The target was a bacterial ArsR family transcriptional regulator.

Target sequence: MRDLLIIFKALGDPNRIRILKILEVREMCVCEITEVLKISQPGVSKHLKILETAGLLGFRKEGLWVNYFLNFDSHNPYAKDILTQLKGWLNQDPEIARLKEEAKVVNRENLRAGTQDRSCSCASNDNKSLGGACVNPS

Starting minibinder sequence: DLMEKVVKEVEKVDPELATELRKAIKTLAKLSPKDMNKFLKLMLKFFKRYLKYKKKKKKKRKKKKKKKKN

Co-folded model of the target and the binder:
């Protein structure tokens, strides 16, 4: 019943829409999404939680990483339709095109090597802190 | 035009839903004015589904009231 309301709430922020478009390229961890968007990682983690709660995103472990992906198999039926239609939207927007190009080249291994002081929090052995975001490395 | 018609119809039924729809429309319009008609068509599809759900609940309540009066 609130499935439609939560979708509209999730779409009410331009960075959340940007995250959805970025993830069309491939699944990514929070540190990769943060690098592409260039906003704070706590802010990205908040957006990912909102999108996941709405049923627009899922996450899964890949080795030491938690990857977020577009959830086309969502239990929220409105989420499937939104994600499907978004594939055809915003593709001519210069900012979205730039973000997608950055998403193609971002490499979480280079982020760990070149951003070791930032401490990428996507690499995690702990599934219990899946409040929609990767855990801190400590 | 079409945007305001859609939002006003939603507002008559569910003001909270209309508020969040307007925010989503504003966000998408800033990012892609060209895709707005596609978005509005999808929102109409969602709203029609939502209305069918509300009509079903209203009918069930009326049936229960009629049985009570017997």
């Amino acid at each position: 019943m609130r499935d439609l309301l939560i979708i509209f709430k999730a779409l009410g922020d331009p960075n959340r829409i940007r995250i959805l478009k970025i993830l069309e390229v491939r699944e990514m961890c929070v540190c990769e999404i943060t690098e592409v968007l260039k906003i704070s990682q706590p802010g990205v983690s908040k957006h990912l939680k909102i999108l996941e709660t709405a049923g627009l995103l899922g996450f899964r472990k890949e080795g030491l990483w938690v990857n977020y992906f577009l959830n086309f198999d969502s239990h929220n039926p409105y989420a499937k339709d939104i994600l499907t239609q978004l594939k055809g939207w915003l593709n001519q927007d210069p900012e979205i095109a730039r973000l997608k190009e950055e998403a193609k080249v971002v490499n979480r291994e280079n982020l760990r090597a070149g951003t070791q002081d930032r401490s990428c929090s996507c690499a995690s052995n702990d599934n219990k802190s899946l409040g929609g975001a990767c855990v801190n490395p400590s | 035009d079409l945007m305001e018609k859609v939002v006003k119809e939603v507002e008559k039924v569910d003001p909270e839903l209309a508020t969040e729809l307007r925010k989503a429309i504003k966000t998408l319009a800033k990012l892609s004015p060209k895709d707005m008609n596609k978005f509005l068509k999808l929102m109409l599809k969602f709203f029609k589904r939502y209305l069918k759900y509300k009509k079903k609940k209203k009918k069930k309540r009326k049936k229960k009231k009629k049985k009570k009066k017997n």

All structures and effects on binding were predicted computationally, and none was measured.

## Candidate 1: Leu31Phe

Leu31Phe left predicted binding about the same as in the starting design, which remained the incumbent. In binder helix 2, leucine lay against target Pro14 and Ile17, and the larger ring also reached target Arg18, Leu90 and Ile96. The loss of a salt bridge between binder Lys45 and target Asp81 may have offset this gain.

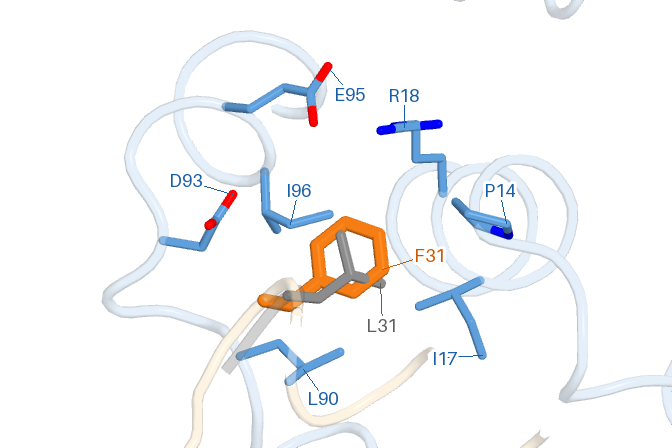
Leu31Phe near target Pro14, Ile17, Arg18, Leu90 and Ile96, with the old side chain in gray, the new one in orange and target residues in blue. The close-ups each come from a single predicted structure, whose polar contacts are dashed; the text follows the consensus of the predictions, so the two can differ.

## Candidate 2: Phe46Ile

Phe46Ile weakened predicted binding. From binder helix 3, phenylalanine spanned target Leu4, Tyr78, Asp81 and Ile82. Isoleucine no longer reached Ile82, and the binder's Lys45 salt bridge was also lost. A shorter, branched side chain probably filled this largely hydrophobic site less well.

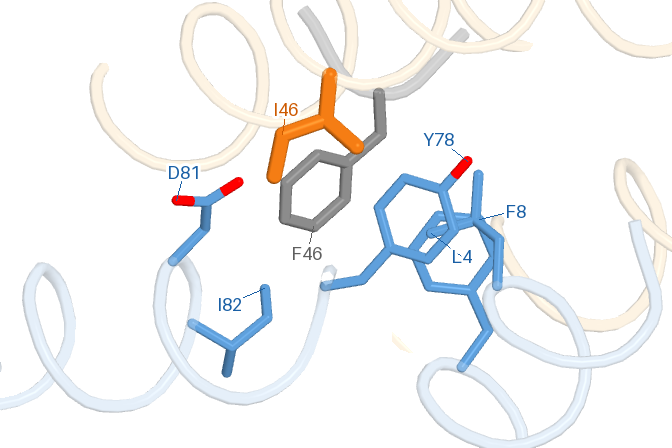
Phe46Ile beside target Leu4, Tyr78, Asp81 and Ile82.

## Candidate 3: Leu28Gln

With Leu28Gln, predicted binding was much weaker, and the binder could not be placed reliably. The leucine, in helix 2, had rested against target Trp89 and Leu90. A polar amide was probably costly to bury against these nonpolar side chains.

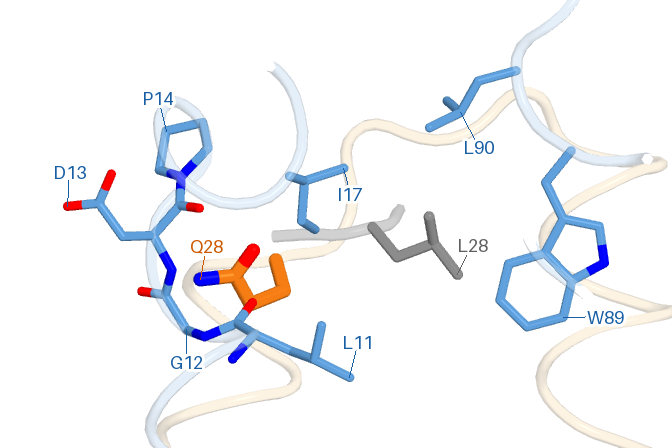
Leu28Gln overlaid on the incumbent's pose, near target Trp89 and Leu90.

## Candidate 4: Lys23Gln/Tyr50Trp

Lys23Gln/Tyr50Trp strengthened predicted binding and became the incumbent. In binder helix 2, Lys23 had only grazed target Gly12, whereas glutamine lay against it and hydrogen-bonded to its backbone. In helix 3, tryptophan kept the tyrosine's contact with target Leu4 and extended to Met1. Either the hydrogen bond or the broader ring could have helped, and their contributions were not separated.

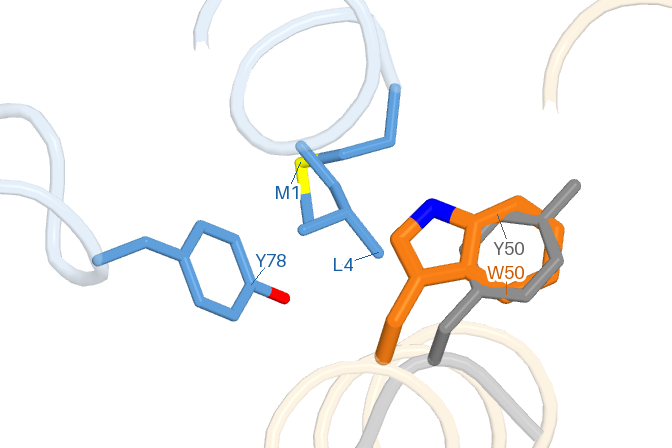
Tyr50Trp beside target Met1, Leu4 and Tyr78.

## Candidate 5: Phe39Met

Predicted binding became much weaker with Phe39Met. Methionine still touched target Leu11 and Trp89 from helix 3, but the binder moved, separating its Glu16 from target Leu5 and its Leu17 from target Leu4 and Phe8. The rigid ring may have helped set the binder's orientation in a way that a flexible chain could not.

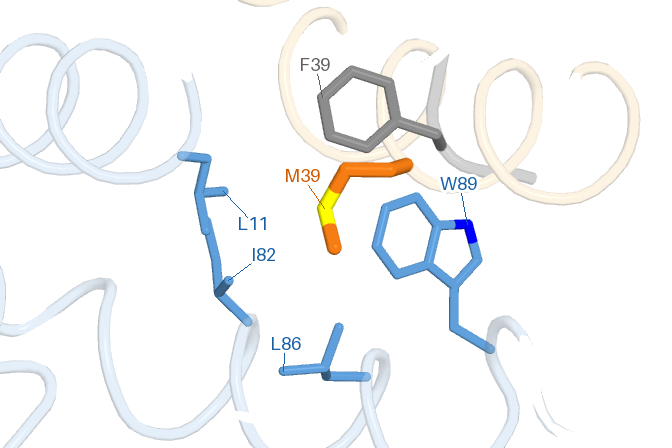
Phe39Met near target Leu11, Ile82, Leu86 and Trp89.

## Candidate 6: Lys38Arg

Lys38Arg gave far weaker predicted binding and no dependable model of the complex. The lysine, in binder helix 3, had lain against target Trp89. Arginine preserves the positive charge and often pairs well with tryptophan, so this contact did not explain the result.

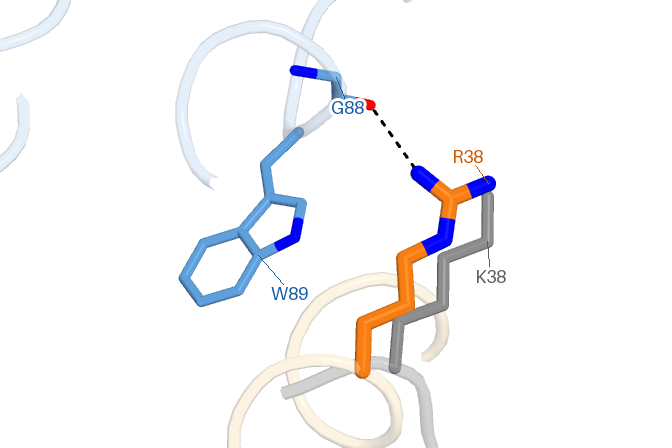
Lys38Arg beside target Gly88 and Trp89.

## Candidate 7: Leu21Gly/Phe39Lys

For Leu21Gly/Phe39Lys, predicted binding was much weaker, and the binding mode was uncertain. Glycine removed the side chain that had met target Phe8 and may have loosened binder helix 2. Lysine introduced a charge where the ring had touched target Leu11 and Trp89. Either mutation could have been responsible.

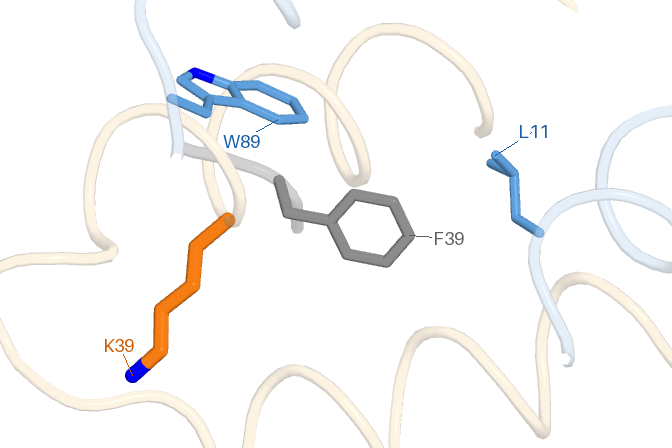
Phe39Lys overlaid on the incumbent's pose, near target Leu11 and Trp89.

## Candidate 8: Trp50Lys

Trp50Lys made predicted binding far weaker. Lysine retained the contact with target Met1 but lost Leu4, which both tyrosine and tryptophan had reached. This suggested that the start of the target chain was better covered by a broad aromatic face than by a slender, charged side chain.

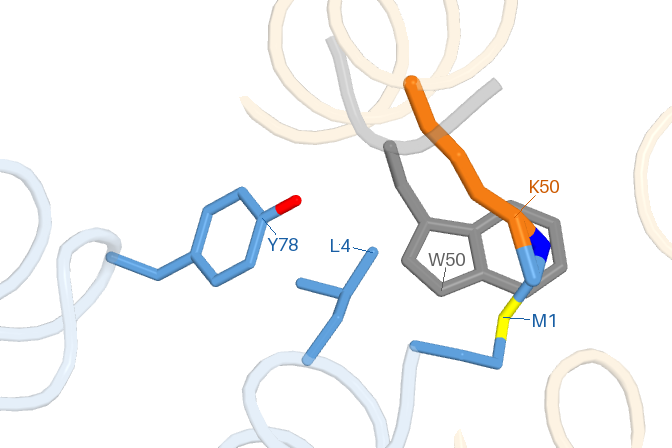
Trp50Lys beside target Met1, Leu4 and Tyr78.

## Candidate 9: Leu31Ser/Phe46Val

Much weaker predicted binding followed Leu31Ser/Phe46Val, with no trustworthy placement of the binder. The mutations shrank the side chains facing target Pro14 and Ile17 on one side and target Leu4, Tyr78, Asp81 and Ile82 on the other. Valine plausibly underfilled its site, as isoleucine appeared to, but its effect could not be separated from that of serine.

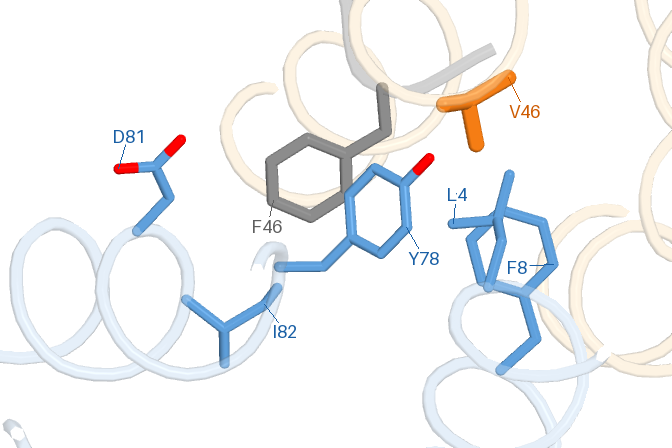
Phe46Val overlaid on the incumbent's pose, near target Leu4, Tyr78, Asp81 and Ile82.

## Candidate 10: Glu20Asp

Glu20Asp sharply weakened predicted binding. The shorter acid, in binder helix 2, kept the contacts with target Leu5, Phe8 and Lys9 and even formed a salt bridge with Lys9. The contacts therefore offered no explanation, although aspartate's low helix propensity may have contributed.

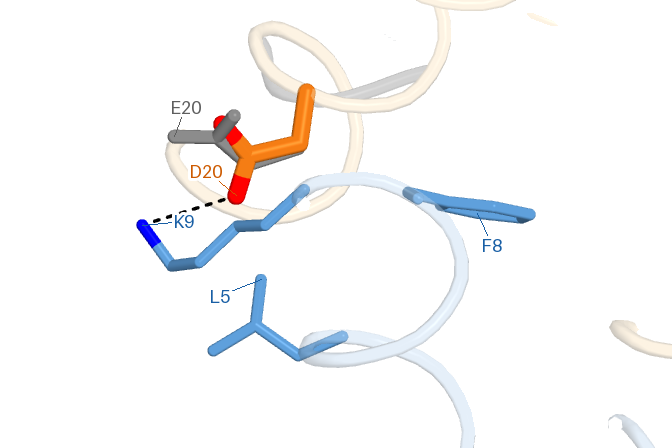
Glu20Asp beside target Leu5, Phe8 and Lys9.

## Candidate 11: Leu21Tyr/Asp35Trp

The Leu21Tyr/Asp35Trp candidate had far weaker predicted binding. The binder settled in a different position, with Tyr21 touching target Met1 and Leu5 instead of Phe8. In helix 3, Asp35 had touched target Trp89 and hydrogen-bonded to the Leu90 backbone, whereas tryptophan lost both interactions and lay against target Ile17 and Leu90. Either larger side chain could have displaced the binder.

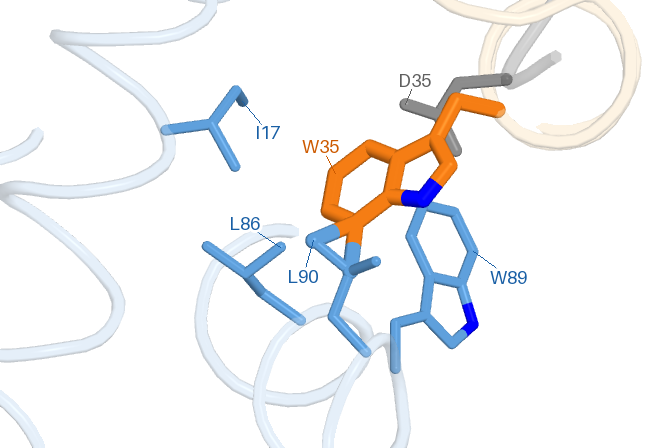
Asp35Trp near target Ile17, Trp89 and Leu90, with the old binder overlaid on the new pose.

## Candidate 12: Glu20Tyr/Ala24Leu

Predicted binding was much weaker for Glu20Tyr/Ala24Leu. Tyr20 kept target Leu5 and Lys9 but lost Phe8, which Leu24 now touched along with the alanine's partner, Leu11. Further along helix 2, binder Gln23, Thr27 and Leu31 lost packing contacts with target Gly12, Ile17 and Pro14, respectively. The combined bulk may have lifted the helix, outweighing a new salt bridge from binder Lys30 to target Asp93.

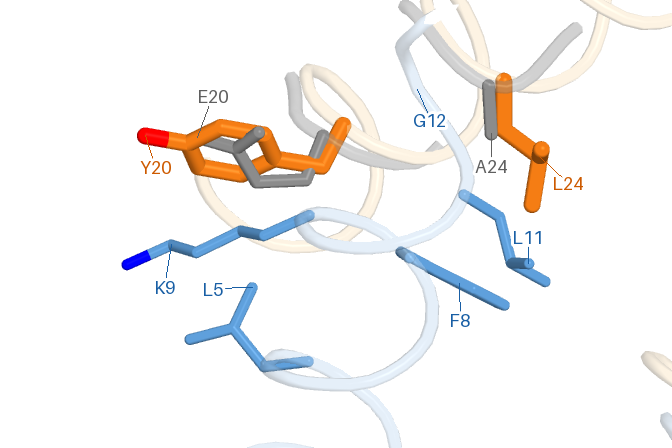
Glu20Tyr/Ala24Leu near target Leu5, Phe8, Lys9 and Leu11.

## Candidate 13: Asp35Phe

Asp35Phe greatly weakened predicted binding. Like tryptophan, phenylalanine exchanged the Trp89 contact and backbone hydrogen bond for packing against target Ile17 and Leu90. The binder again moved, and its Glu16 and Leu17 lost contacts with target Leu4, Leu5 and Phe8. Replacing the aspartate was thus enough to alter the modelled pose.

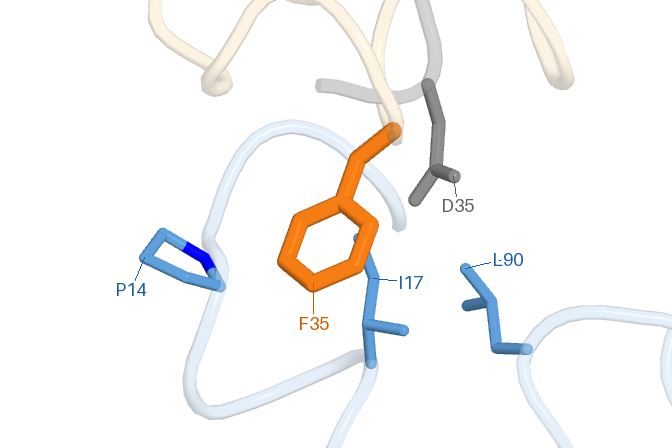
Asp35Phe near target Pro14, Ile17 and Leu90, with the old binder overlaid on the new pose.

## Candidate 14: Asp35Met

With Asp35Met, predicted binding was far weaker, and no reliable arrangement emerged. A flexible nonpolar side chain thus did not rescue the position. Together with the aromatic variants, this suggested that the target loop at Trp89 and Leu90 favored a short, polar partner able to hydrogen-bond to its backbone.

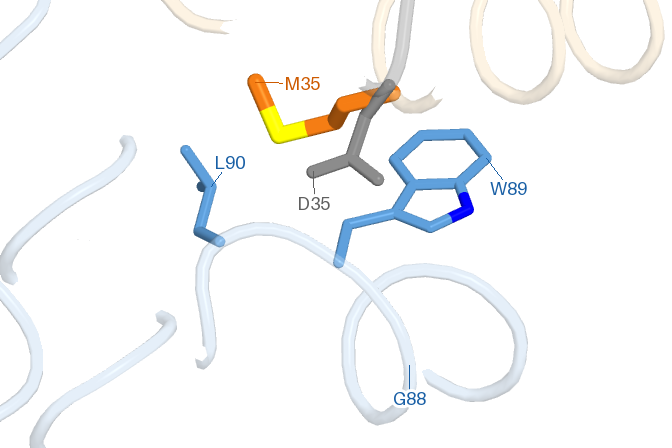
Asp35Met overlaid on the incumbent's pose, near target Gly88, Trp89 and Leu90.

## Candidate 15: Glu20Gln

Glu20Gln gave weaker predicted binding. Glutamine, similar in size but uncharged, touched the same target residues, Leu5, Phe8 and Lys9, so the contacts did not account for the decline. Reduced attraction to Lys9 was possible, but charge alone could not explain why aspartate had fared worse still.

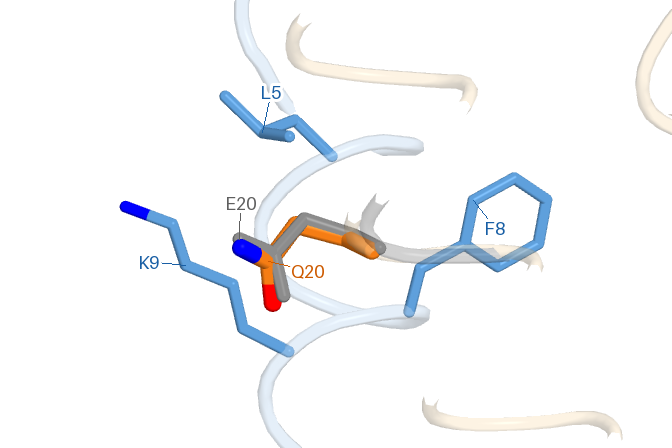
Glu20Gln beside target Leu5, Phe8 and Lys9.

## Candidate 16: Leu28Met

Predicted binding was stronger with Leu28Met, which became the incumbent. In the preceding incumbent, leucine touched target Leu90, whereas methionine met Trp89 instead. Binder Thr27 also lost its contact with target Ile17. The flexible, sulfur-containing chain may have fitted the indole ring better while preserving the nonpolar character that glutamine lacked.

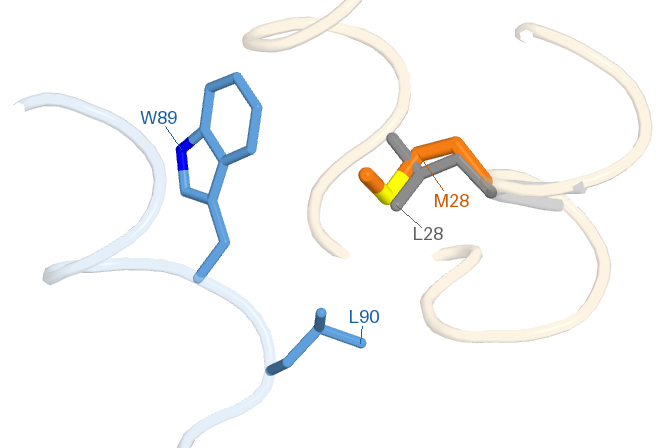
Leu28Met beside target Trp89 and Leu90.

## Candidate 17: Glu20Ala

Glu20Ala left predicted binding essentially unchanged, and the incumbent was retained. Alanine touched only target Phe8, giving up Leu5 and Lys9, and binder Tyr53 lost target Met1. Binder Glu16, however, formed a salt bridge with target Lys9. This bridge and alanine's high helix propensity may have compensated, so position 20 appeared to require neither a charge nor a long side chain.

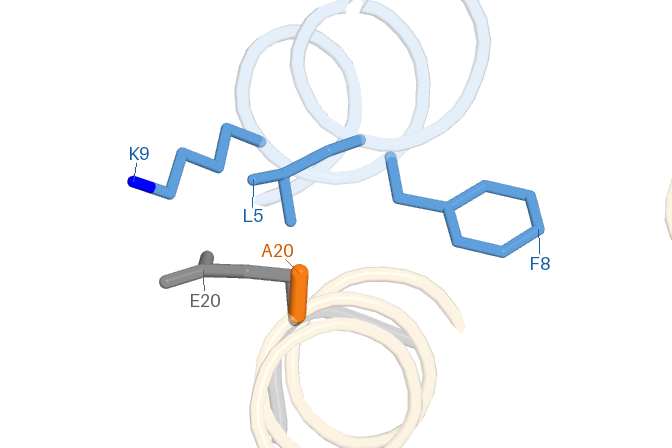
Glu20Ala beside target Leu5, Phe8 and Lys9.

## Final design

The best design was candidate 16, carrying Lys23Gln/Leu28Met/Tyr50Trp. Its predicted binding was much stronger than that of the starting design, and its interface was modelled with confidence.

Final sequence: DLMEKVVKEVEKVDPELATELRQAIKTMAKLSPKDMNKFLKLMLKFFKRWLKYKKKKKKKRKKKKKKKKN

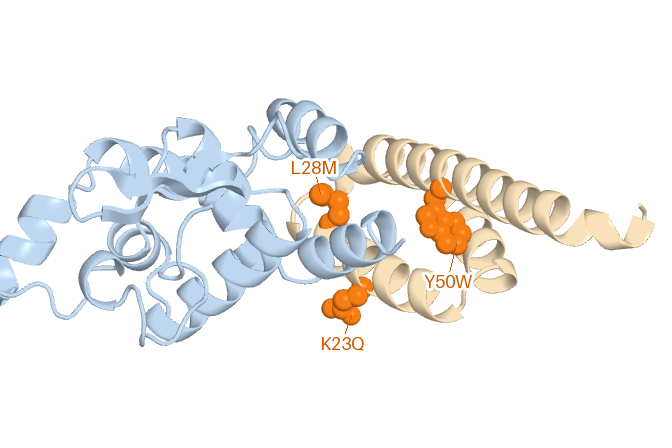
The final complex, with the target in pale blue, the binder in pale orange and the side chains that differ from the start as orange spheres.

## What the predictions favored

The predictions favored hydrophobic coverage of the target by binder helices 2 and 3. Aromatic rings suited binder position 39 against target Leu11 and Trp89, position 46 against Leu4, Tyr78 and Ile82, and position 50 against Leu4. Methionine was preferred at position 28, against target Trp89, and position 31 accepted leucine or phenylalanine. Binder Leu17, Leu21 and Met43 covered target Phe8, although none was tested alone.

Among polar residues, the clearest preference was for binder Asp35, hydrogen-bonded to the target Leu90 backbone. Binder Gln23 and Thr27 hydrogen-bonded to the target Gly12 backbone, and binder Lys45 and Arg49 paired with target Asp81, though their individual value was not established. Lysine was preferred to arginine at position 38, and glutamate or alanine to aspartate or glutamine at position 20.

The predictions disfavored polar or charged side chains at positions 28 and 50, replacement of the rings at 39 and 46, bulky nonpolar residues at 35, and enlargement of 20 and 24 together. Neither extra contacts nor chemically conservative mutations guaranteed that predicted binding would be maintained or strengthened.